Designing a small binder for an MPN domain

The chosen site on the MPN domain-containing protein from Selenomonas ruminantium mixes greasy helical side chains with arginines and lysines. A binder has to cover the nonpolar surface while leaving those positive charges a partner or access to water.

Target sequence: MNITVSKIALVRETAPAYLKMRSINSPQTAVDTINDALNLKDEAQEVLACIYMNVKNHVAGVMETSRGTVDASMADPREIFKGALLHNASALIVFHNHPSGITEPSIEDLRATERLCKVGKIMNIRVLDHIIIGGEHHRSLKGTHPHLFNR

Starting binder, 94 residues: QDDIDLDDLIYMLSSYSSDITIDRYDDDDNIIYAFRKRGSEAFYLSNSDLALLFLDAIFDSGDVDDLSDSEVEKLNDKFLALIDSEDKIIVSDS

Co-folded model of the target and the binder:
Amino acid sequence: MNITVSKIALVRETAPAYLKMRSINSPQTAVDTINDALNLKDEAQEVLACIYMNVKNHVAGVMETSRGTVDASMADPREIFKGALLHNASALIVFHNHPSGITEPSIEDLRATERLCKVGKIMNIRVLDHIIIGGEHHRSLKGTHPHLFNR
Amino acid sequence: QDDIDLDDLIYMLSSYSSDITIDRYDDDDNIIYAFRKRGSEAFYLSNSDLALLFLDAIFDSGDVDDLSDSEVEKLNDKFLALIDSEDKIIVSDS
Repeated sequence: MNITVSKIALVRETAPAYLKMRSINSPQTAVDTINDALNLKDEAQEVLACIYMNVKNHVAGVMETSRGTVDASMADPREIFKGALLHNASALIVFHNHPSGITEPSIEDLRATERLCKVGKIMNIRVLDHIIIGGEHHRSLKGTHPHLFNR
Repeated sequence: QDDIDLDDLIYMLSSYSSDITIDRYDDDDNIIYAFRKRGSEAFYLSNSDLALLFLDAIFDSGDVDDLSDSEVEKLNDKFLALIDSEDKIIVSDS
């Protein structure tokens, strides 16, 4: 078989310059970063988004992955991890907002988190946290449910 | 030893997609894997494309929720062996 081709891999630059210098070292800095980029705290409908991080622990990209979902089926791991591969990420943080302002996770949020962490382990892309944003409040599931993240 | 080589991973990956066959070739100092869909066209995949195919195969083969911790670890070993191989996977558009 004589089908051979060479190609050039393109690295997509997706993070604004001020975000590329930011180090994410706490749930609060992660929330500040996603709200600076997408203003998730003020969304009127449920929006799911990710911060993708490179091996240097810097922001590689920020991406909204879904919105307007009627129920808990919004966290599609296939789309989240395609985004991670697009950004050449070694880690990610997933966010979603509750327009109600209530940050208590649903059972579906917990199941989605567990599923994301399983896929992350398979693909060698760490799911660092899942953070629920409710207005000026937030809840880090890494903090409240650390067992989901294979501590 | 319990290491899974690249040939085993390619065989396993082709089992997740019955429409894809995988041929192996020597090209100078590299092994090239050519993927065919329905036997009509050959596609060479980059590591990024192969990672995407592996990701899709995980979801097409079954329910991720049903995977045990041991199965997750085995899949991780297979994925890492696939993308860390010294064998090149070349995608062409000539």

All structures and binding outcomes here are computed, with no affinity measurement behind them. The binder meets the target through its second and third helices and the loop between them. Mutations are always in the binder, and the residues they contact are the target's. Each variant is built on and compared with the baseline, the best design so far.

The first variant combines Ala42→Gly, Asn76→Ala and Val91→Ile. Only Asn76 has steady contacts, hydrogen bonding to the backbone of target Lys121 and Ile122 and resting against Ile122. My guess from the model is that these mutations weaken binding. The binder shifts, and Ala76 still touches Ile122 but has no amide to make the hydrogen bonds, which is the likely cost.

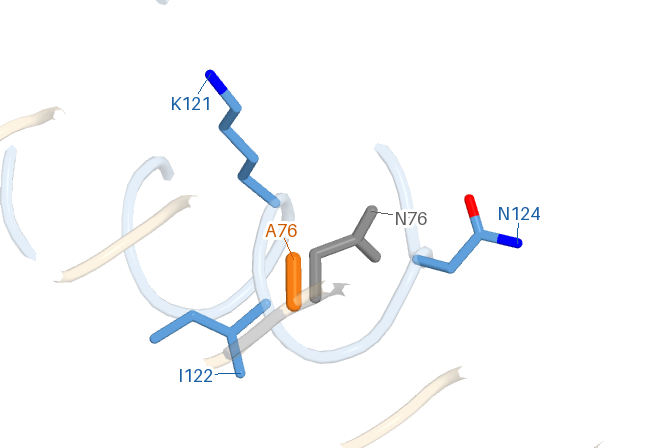
Asn76→Ala beside target Lys121, Ile122 and Asn124, with the old side chain gray, the new one orange and the target blue. Here and below, any dashes link polar atoms that lie close in one sampled model; the description keeps to bonds found in a majority of the models.

Next come Asp60→Glu, Asp65→Ser and Val72→Gln. The aspartates form salt bridges with Arg78 and Arg115 respectively, and Val72 lies against Lys118, Lys121 and Ile122. The predicted change in binding is a large decrease. No reliable pose emerges, though removing a charge pair while making a nonpolar contact polar could explain the loss.

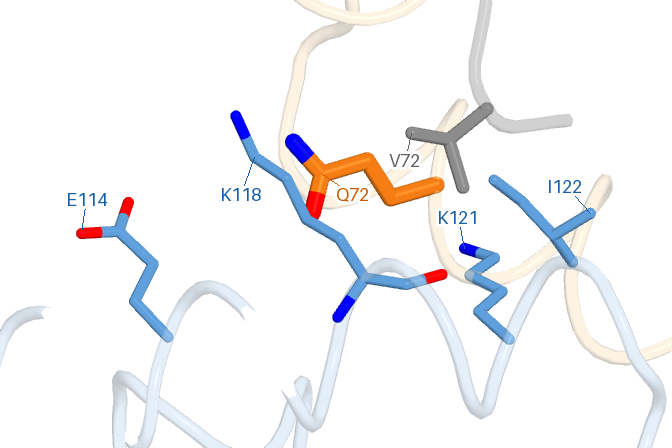
Val72→Gln, overlaid on the baseline pose, near target Lys118, Lys121 and Ile122.

Another variant carries Tyr44→Arg, Ile58→Gln, Leu75→Lys and Val91→Ile. Tyr44 grazes Met1, Ile58 and Leu75 both press on Ile122, and Val91 has no steady partner. What this produces is much weaker predicted binding. The model cannot place the binder confidently, plausibly because polar groups now replace the hydrocarbon around target Ile122.

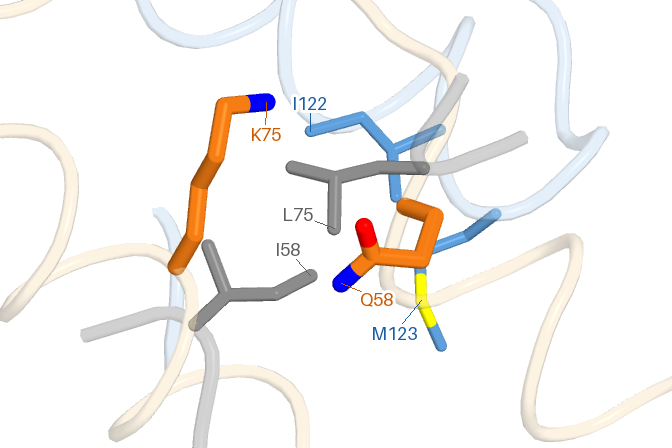
Ile58→Gln and Leu75→Lys, overlaid on the baseline pose, near target Ile122 and Met123.

Leu55→Phe, Asp56→Asn and Phe59→Leu all fall in the second helix. Leu55 contacts Phe81, Lys82 and Met123, Asp56 pairs with Arg78 and Lys82, and Phe59 covers Pro77, Arg78 and Val119. I expect this set to weaken binding greatly. The pose becomes uncertain; a ring may crowd position 55, and Asn56 cannot form salt bridges, but these effects are not separated.

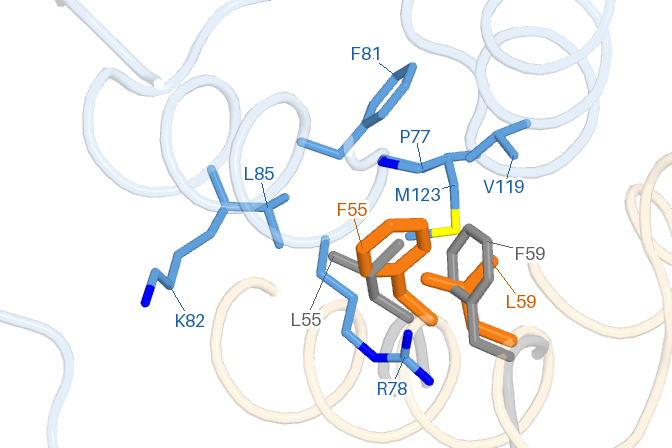
Leu55→Phe and Phe59→Leu among target Pro77, Arg78, Phe81, Lys82 and Met123.

The next variant has Leu55→His, Val72→Ile, Phe79→Leu and Leu80→Ala. Leu55 and Phe79 share Met123, Val72 touches Lys118, Lys121 and Ile122, and Leu80 leans on Asn124. Computed binding falls steeply. There is no dependable pose to inspect, but a polar imidazole probably suits the greasy surroundings of position 55 poorly.

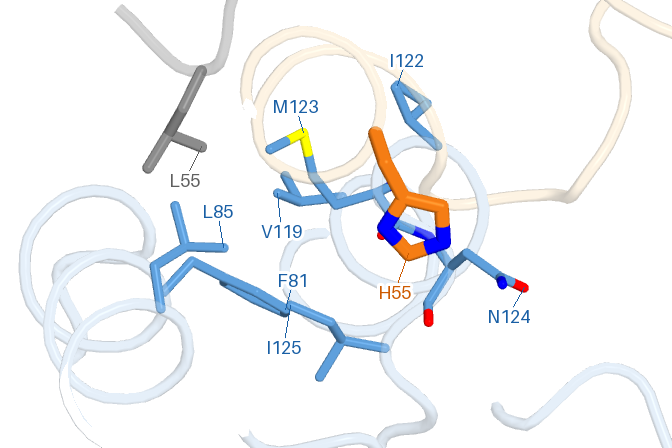
Leu55→His, overlaid on the baseline pose, near target Phe81, Leu85 and Met123.

Ile32→Thr accompanies Leu67→Trp, Asn76→Tyr and Phe79→Trp. Ile32 has no steady contact, Leu67 bonds to Lys118 through its backbone, Asn76 bonds to the target's backbone, and Phe79 meets Met123. The result is far weaker modelled binding. No convincing complex forms, perhaps because the larger rings crowd the interface and displace the Asn76 hydrogen bonds.

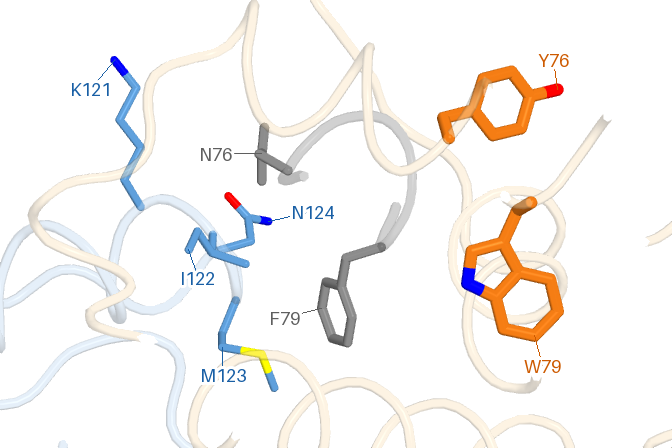
Asn76→Tyr and Phe79→Trp, overlaid on the baseline pose, near target Lys121, Ile122, Met123 and Asn124.

Now Asp56→Trp, Val64→Asp, Leu80→Ser and Ser94→Gln are combined. Asp56 pairs with Arg78 and Lys82, Val64 touches Lys118 and Val119, Leu80 touches Asn124, and Ser94 has no steady partner. My prediction is that they weaken binding. Asp64 gains a salt bridge to Arg115 and Ser80 a hydrogen bond to Asn124, but Trp56 merely rests on Arg78, and binder Asp65 loses its backbone bond to Lys118. The lost salt bridges and nonpolar cover over target Val119 probably outweigh the gains.

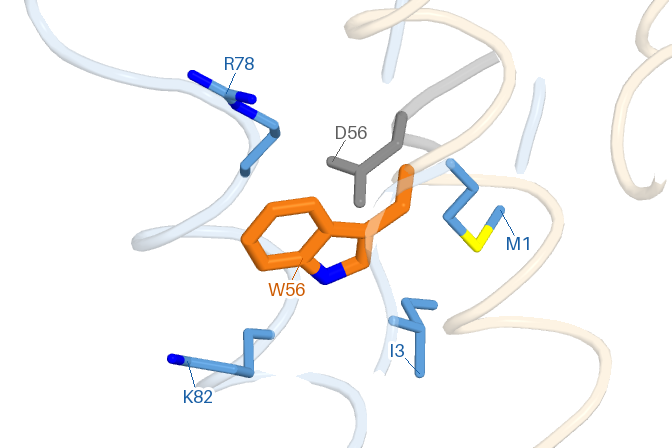
Asp56→Trp near target Arg78 and Lys82.

Tyr44→Glu, Phe59→Asp, Asp65→Ser and Asp93→Ser follow. Tyr44 brushes Met1, Phe59 covers Pro77, Arg78 and Val119, Asp65 pairs with Arg115, and Asp93 makes no steady contact. The computed effect on binding is a decrease. In a shifted pose, Asp59 pairs with Arg78 but sits near the target's own Asp76, while Ser65 keeps only the backbone bond to Lys118. Repulsion, lost packing and the missing Arg115 bridge may all contribute.

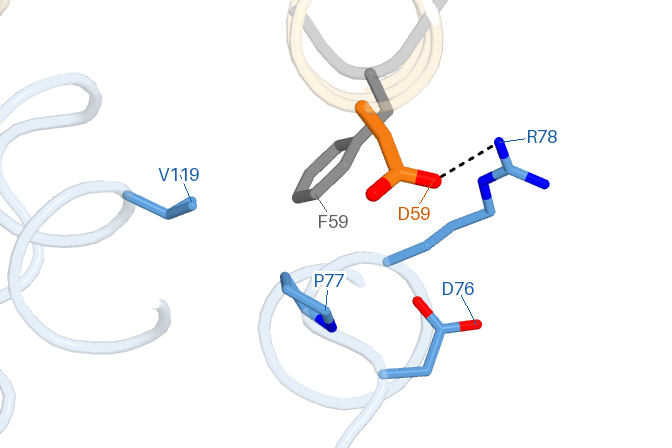
Phe59→Asp near target Asp76, Pro77, Arg78 and Val119.

Phe59→Met, Leu80→Asn and Asp93→Met alter the ring over Pro77, Arg78 and Val119, the leucine against Asn124, and a residue without steady contacts. What they produce is tighter predicted binding, and all three enter the baseline. The binder shifts, Met59 keeps Pro77 and Arg78, and binder Asn80 and Asn76 both hydrogen bond to target Asn124. A polar partner likely suits that amide, although Ser80 made such a bond in a variant that fared worse.

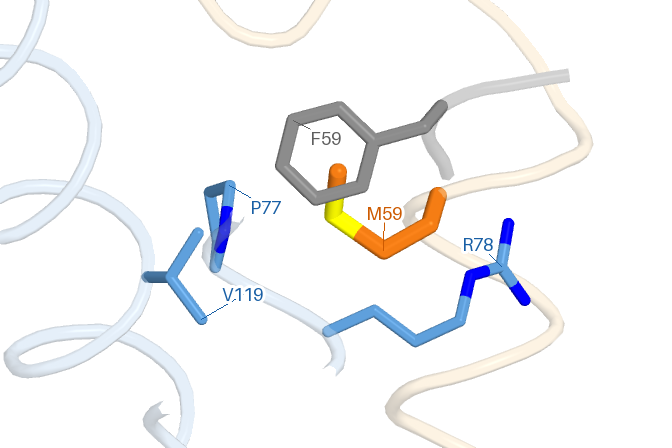
Phe59→Met near target Pro77, Arg78 and Val119.

The next variant brings Asp49→Phe, Leu67→Tyr and Val72→Glu. Asp49 skims Ile8, Leu67 bonds to Lys118 through its backbone, and Val72 contacts Lys118, Lys121 and Ile122. I expect weaker binding from this set. The pose moves, Tyr67 reaches Ile122, and Glu72 forms salt bridges with Lys118, Lys121 and Arg151. These contacts do not explain the decline, though stripping water from a carboxylate beside Ile122 may be costly.

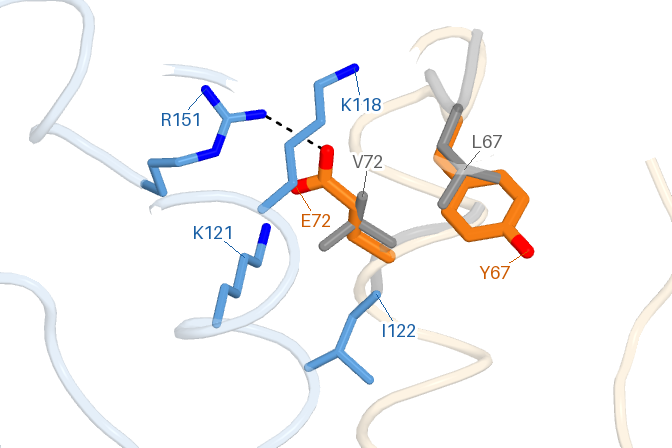
Val72→Glu and Leu67→Tyr near target Lys118, Lys121, Ile122 and Arg151.

Asp19→Asn and Lys37→Glu, at positions without steady contacts, join Leu52→Lys, where leucine touches Lys82 and Leu85. The predicted change in binding is essentially none, so the baseline stands. The binder shifts and Lys52 lets go of Lys82 but retains Leu85, perhaps because its hydrocarbon stem can stand in for leucine.

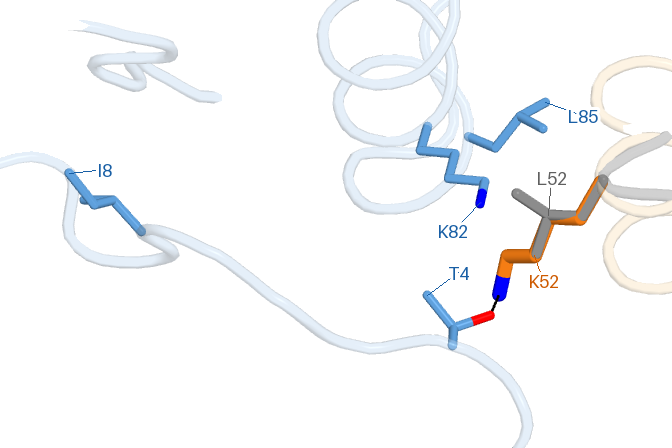
Leu52→Lys near target Ile8, Lys82 and Leu85.

Then come Ser48→Thr, Ile58→Leu, Phe79→Tyr and Lys88→Glu. Ile58 touches Ile122 and Phe79 touches Met123, while the others lack steady partners. Together they give tighter modelled binding, and all four are carried forward. In an adjusted pose, Leu58 and Tyr79 keep those contacts, Thr48 grazes Leu85 and Asn88, and binder Phe54 settles against Met123. A closer nonpolar fit is plausible, but no single mutation can take the credit.

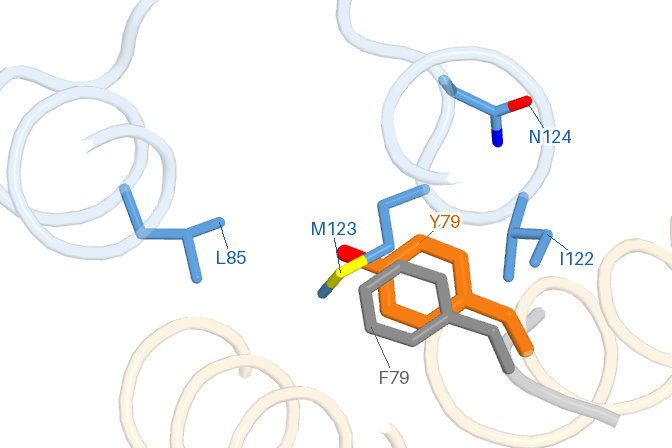
Phe79→Tyr near target Leu85, Ile122, Met123 and Asn124.

Leu58→Met, Val64→Glu and Asn80→Leu change residues that meet, respectively, Ile122, the Arg115–Lys118–Val119 patch and Asn124. My guess from the model is that they weaken binding. Met58 reaches Met123 as binder Phe54 loses it, Glu64 gives up Lys118 without gaining a salt bridge, and Leu80 loses contact with Asn124. The missing hydrogen bond and a charge beside target Val119 are both possible causes.

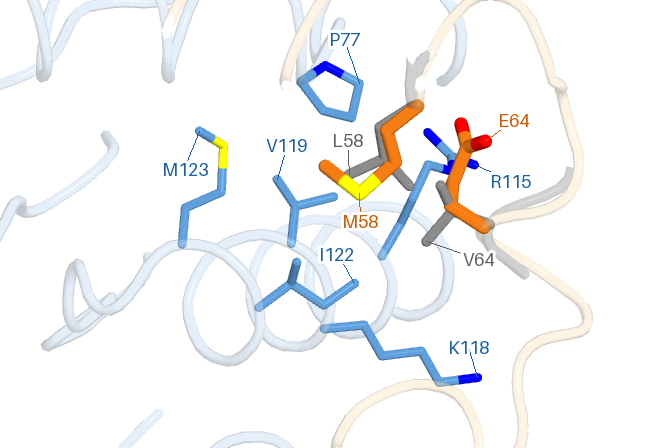
Val64→Glu and Leu58→Met near target Arg115, Lys118, Val119, Ile122 and Met123.

Another variant joins Ala51→Leu, Leu67→Phe, Val72→Ala and Tyr79→Pro. The old residues contact Leu85, Lys118, the Lys118–Lys121–Ile122 patch and Met123, in that order. Computed binding drops sharply. No trustworthy pose remains; proline probably disrupts the third helix, and the other size changes may spoil the fit.

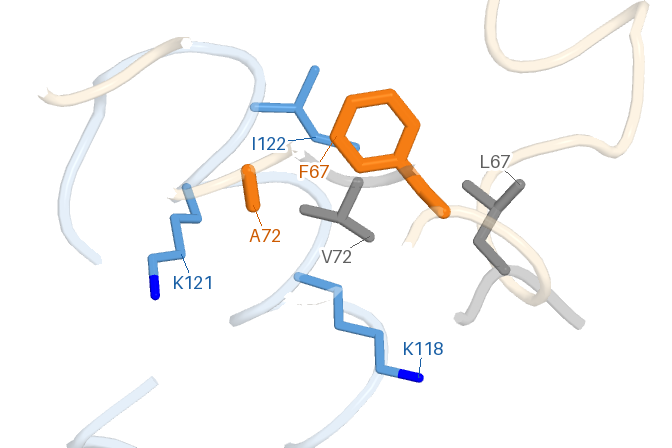
Val72→Ala and Leu67→Phe near target Lys118, Lys121 and Ile122.

Ile22→Leu, Phe35→Leu and Ala42→Gly affect two strands and a loop, at positions with no steady target contact. What they produce is practically unaltered predicted binding, and they are not kept. The new residues also stay off the target, which likely explains the result.

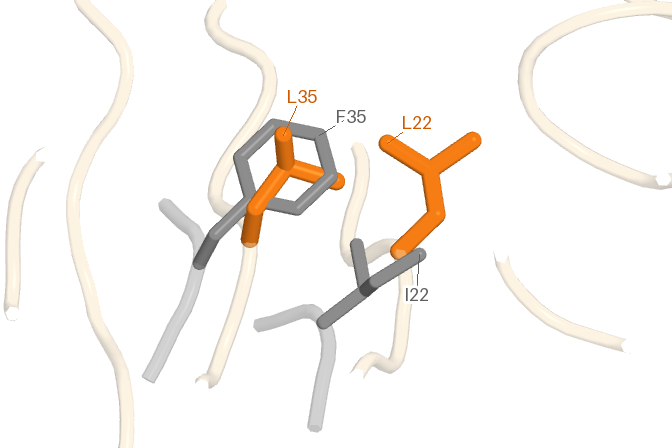
Ile22→Leu and Phe35→Leu, with the baseline overlaid on the variant's pose and no target residue close enough to draw.

The best design carries Ser48→Thr, Ile58→Leu, Phe59→Met, Phe79→Tyr, Leu80→Asn, Lys88→Glu and Asp93→Met. It has a confidently modelled interface and is predicted to bind better than the starting binder.

Final sequence: QDDIDLDDLIYMLSSYSSDITIDRYDDDDNIIYAFRKRGSEAFYLSNTDLALLFLDALMDSGDVDDLSDSEVEKLNDKYNALIDSEDEIIVSMS

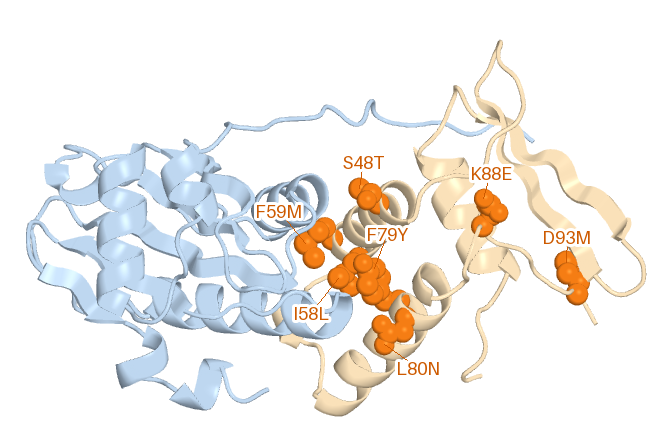
The final complex, with the target pale blue, the binder pale orange and the side chains that differ from the start as orange spheres.

The predictions favor a nonpolar center: binder Leu55 against target Phe81, Leu85 and Met123, with Phe54, Leu58, Val72 and Leu75 around target Ile122. Binder Met59 covers Pro77 and Arg78, Val64 covers Val119, and Tyr79 meets Met123. Around this center they favor acids at binder positions 56, 60, 65 and 69, facing target Arg78, Arg115 and Arg151. They also favor asparagines at binder positions 76 and 80 for target Asn124, with Asn76 bonding to the backbone of Lys121 and Ile122 as well.

Because the mutations came in groups, the cautions are inferences. The predictions argue against acids at binder positions 59, 64 and 72, even when they make salt bridges, and against polar groups at 55, 58 and 75. They also disfavor rings at 55 and 67, loss of the amide at 76, and proline within the third helix.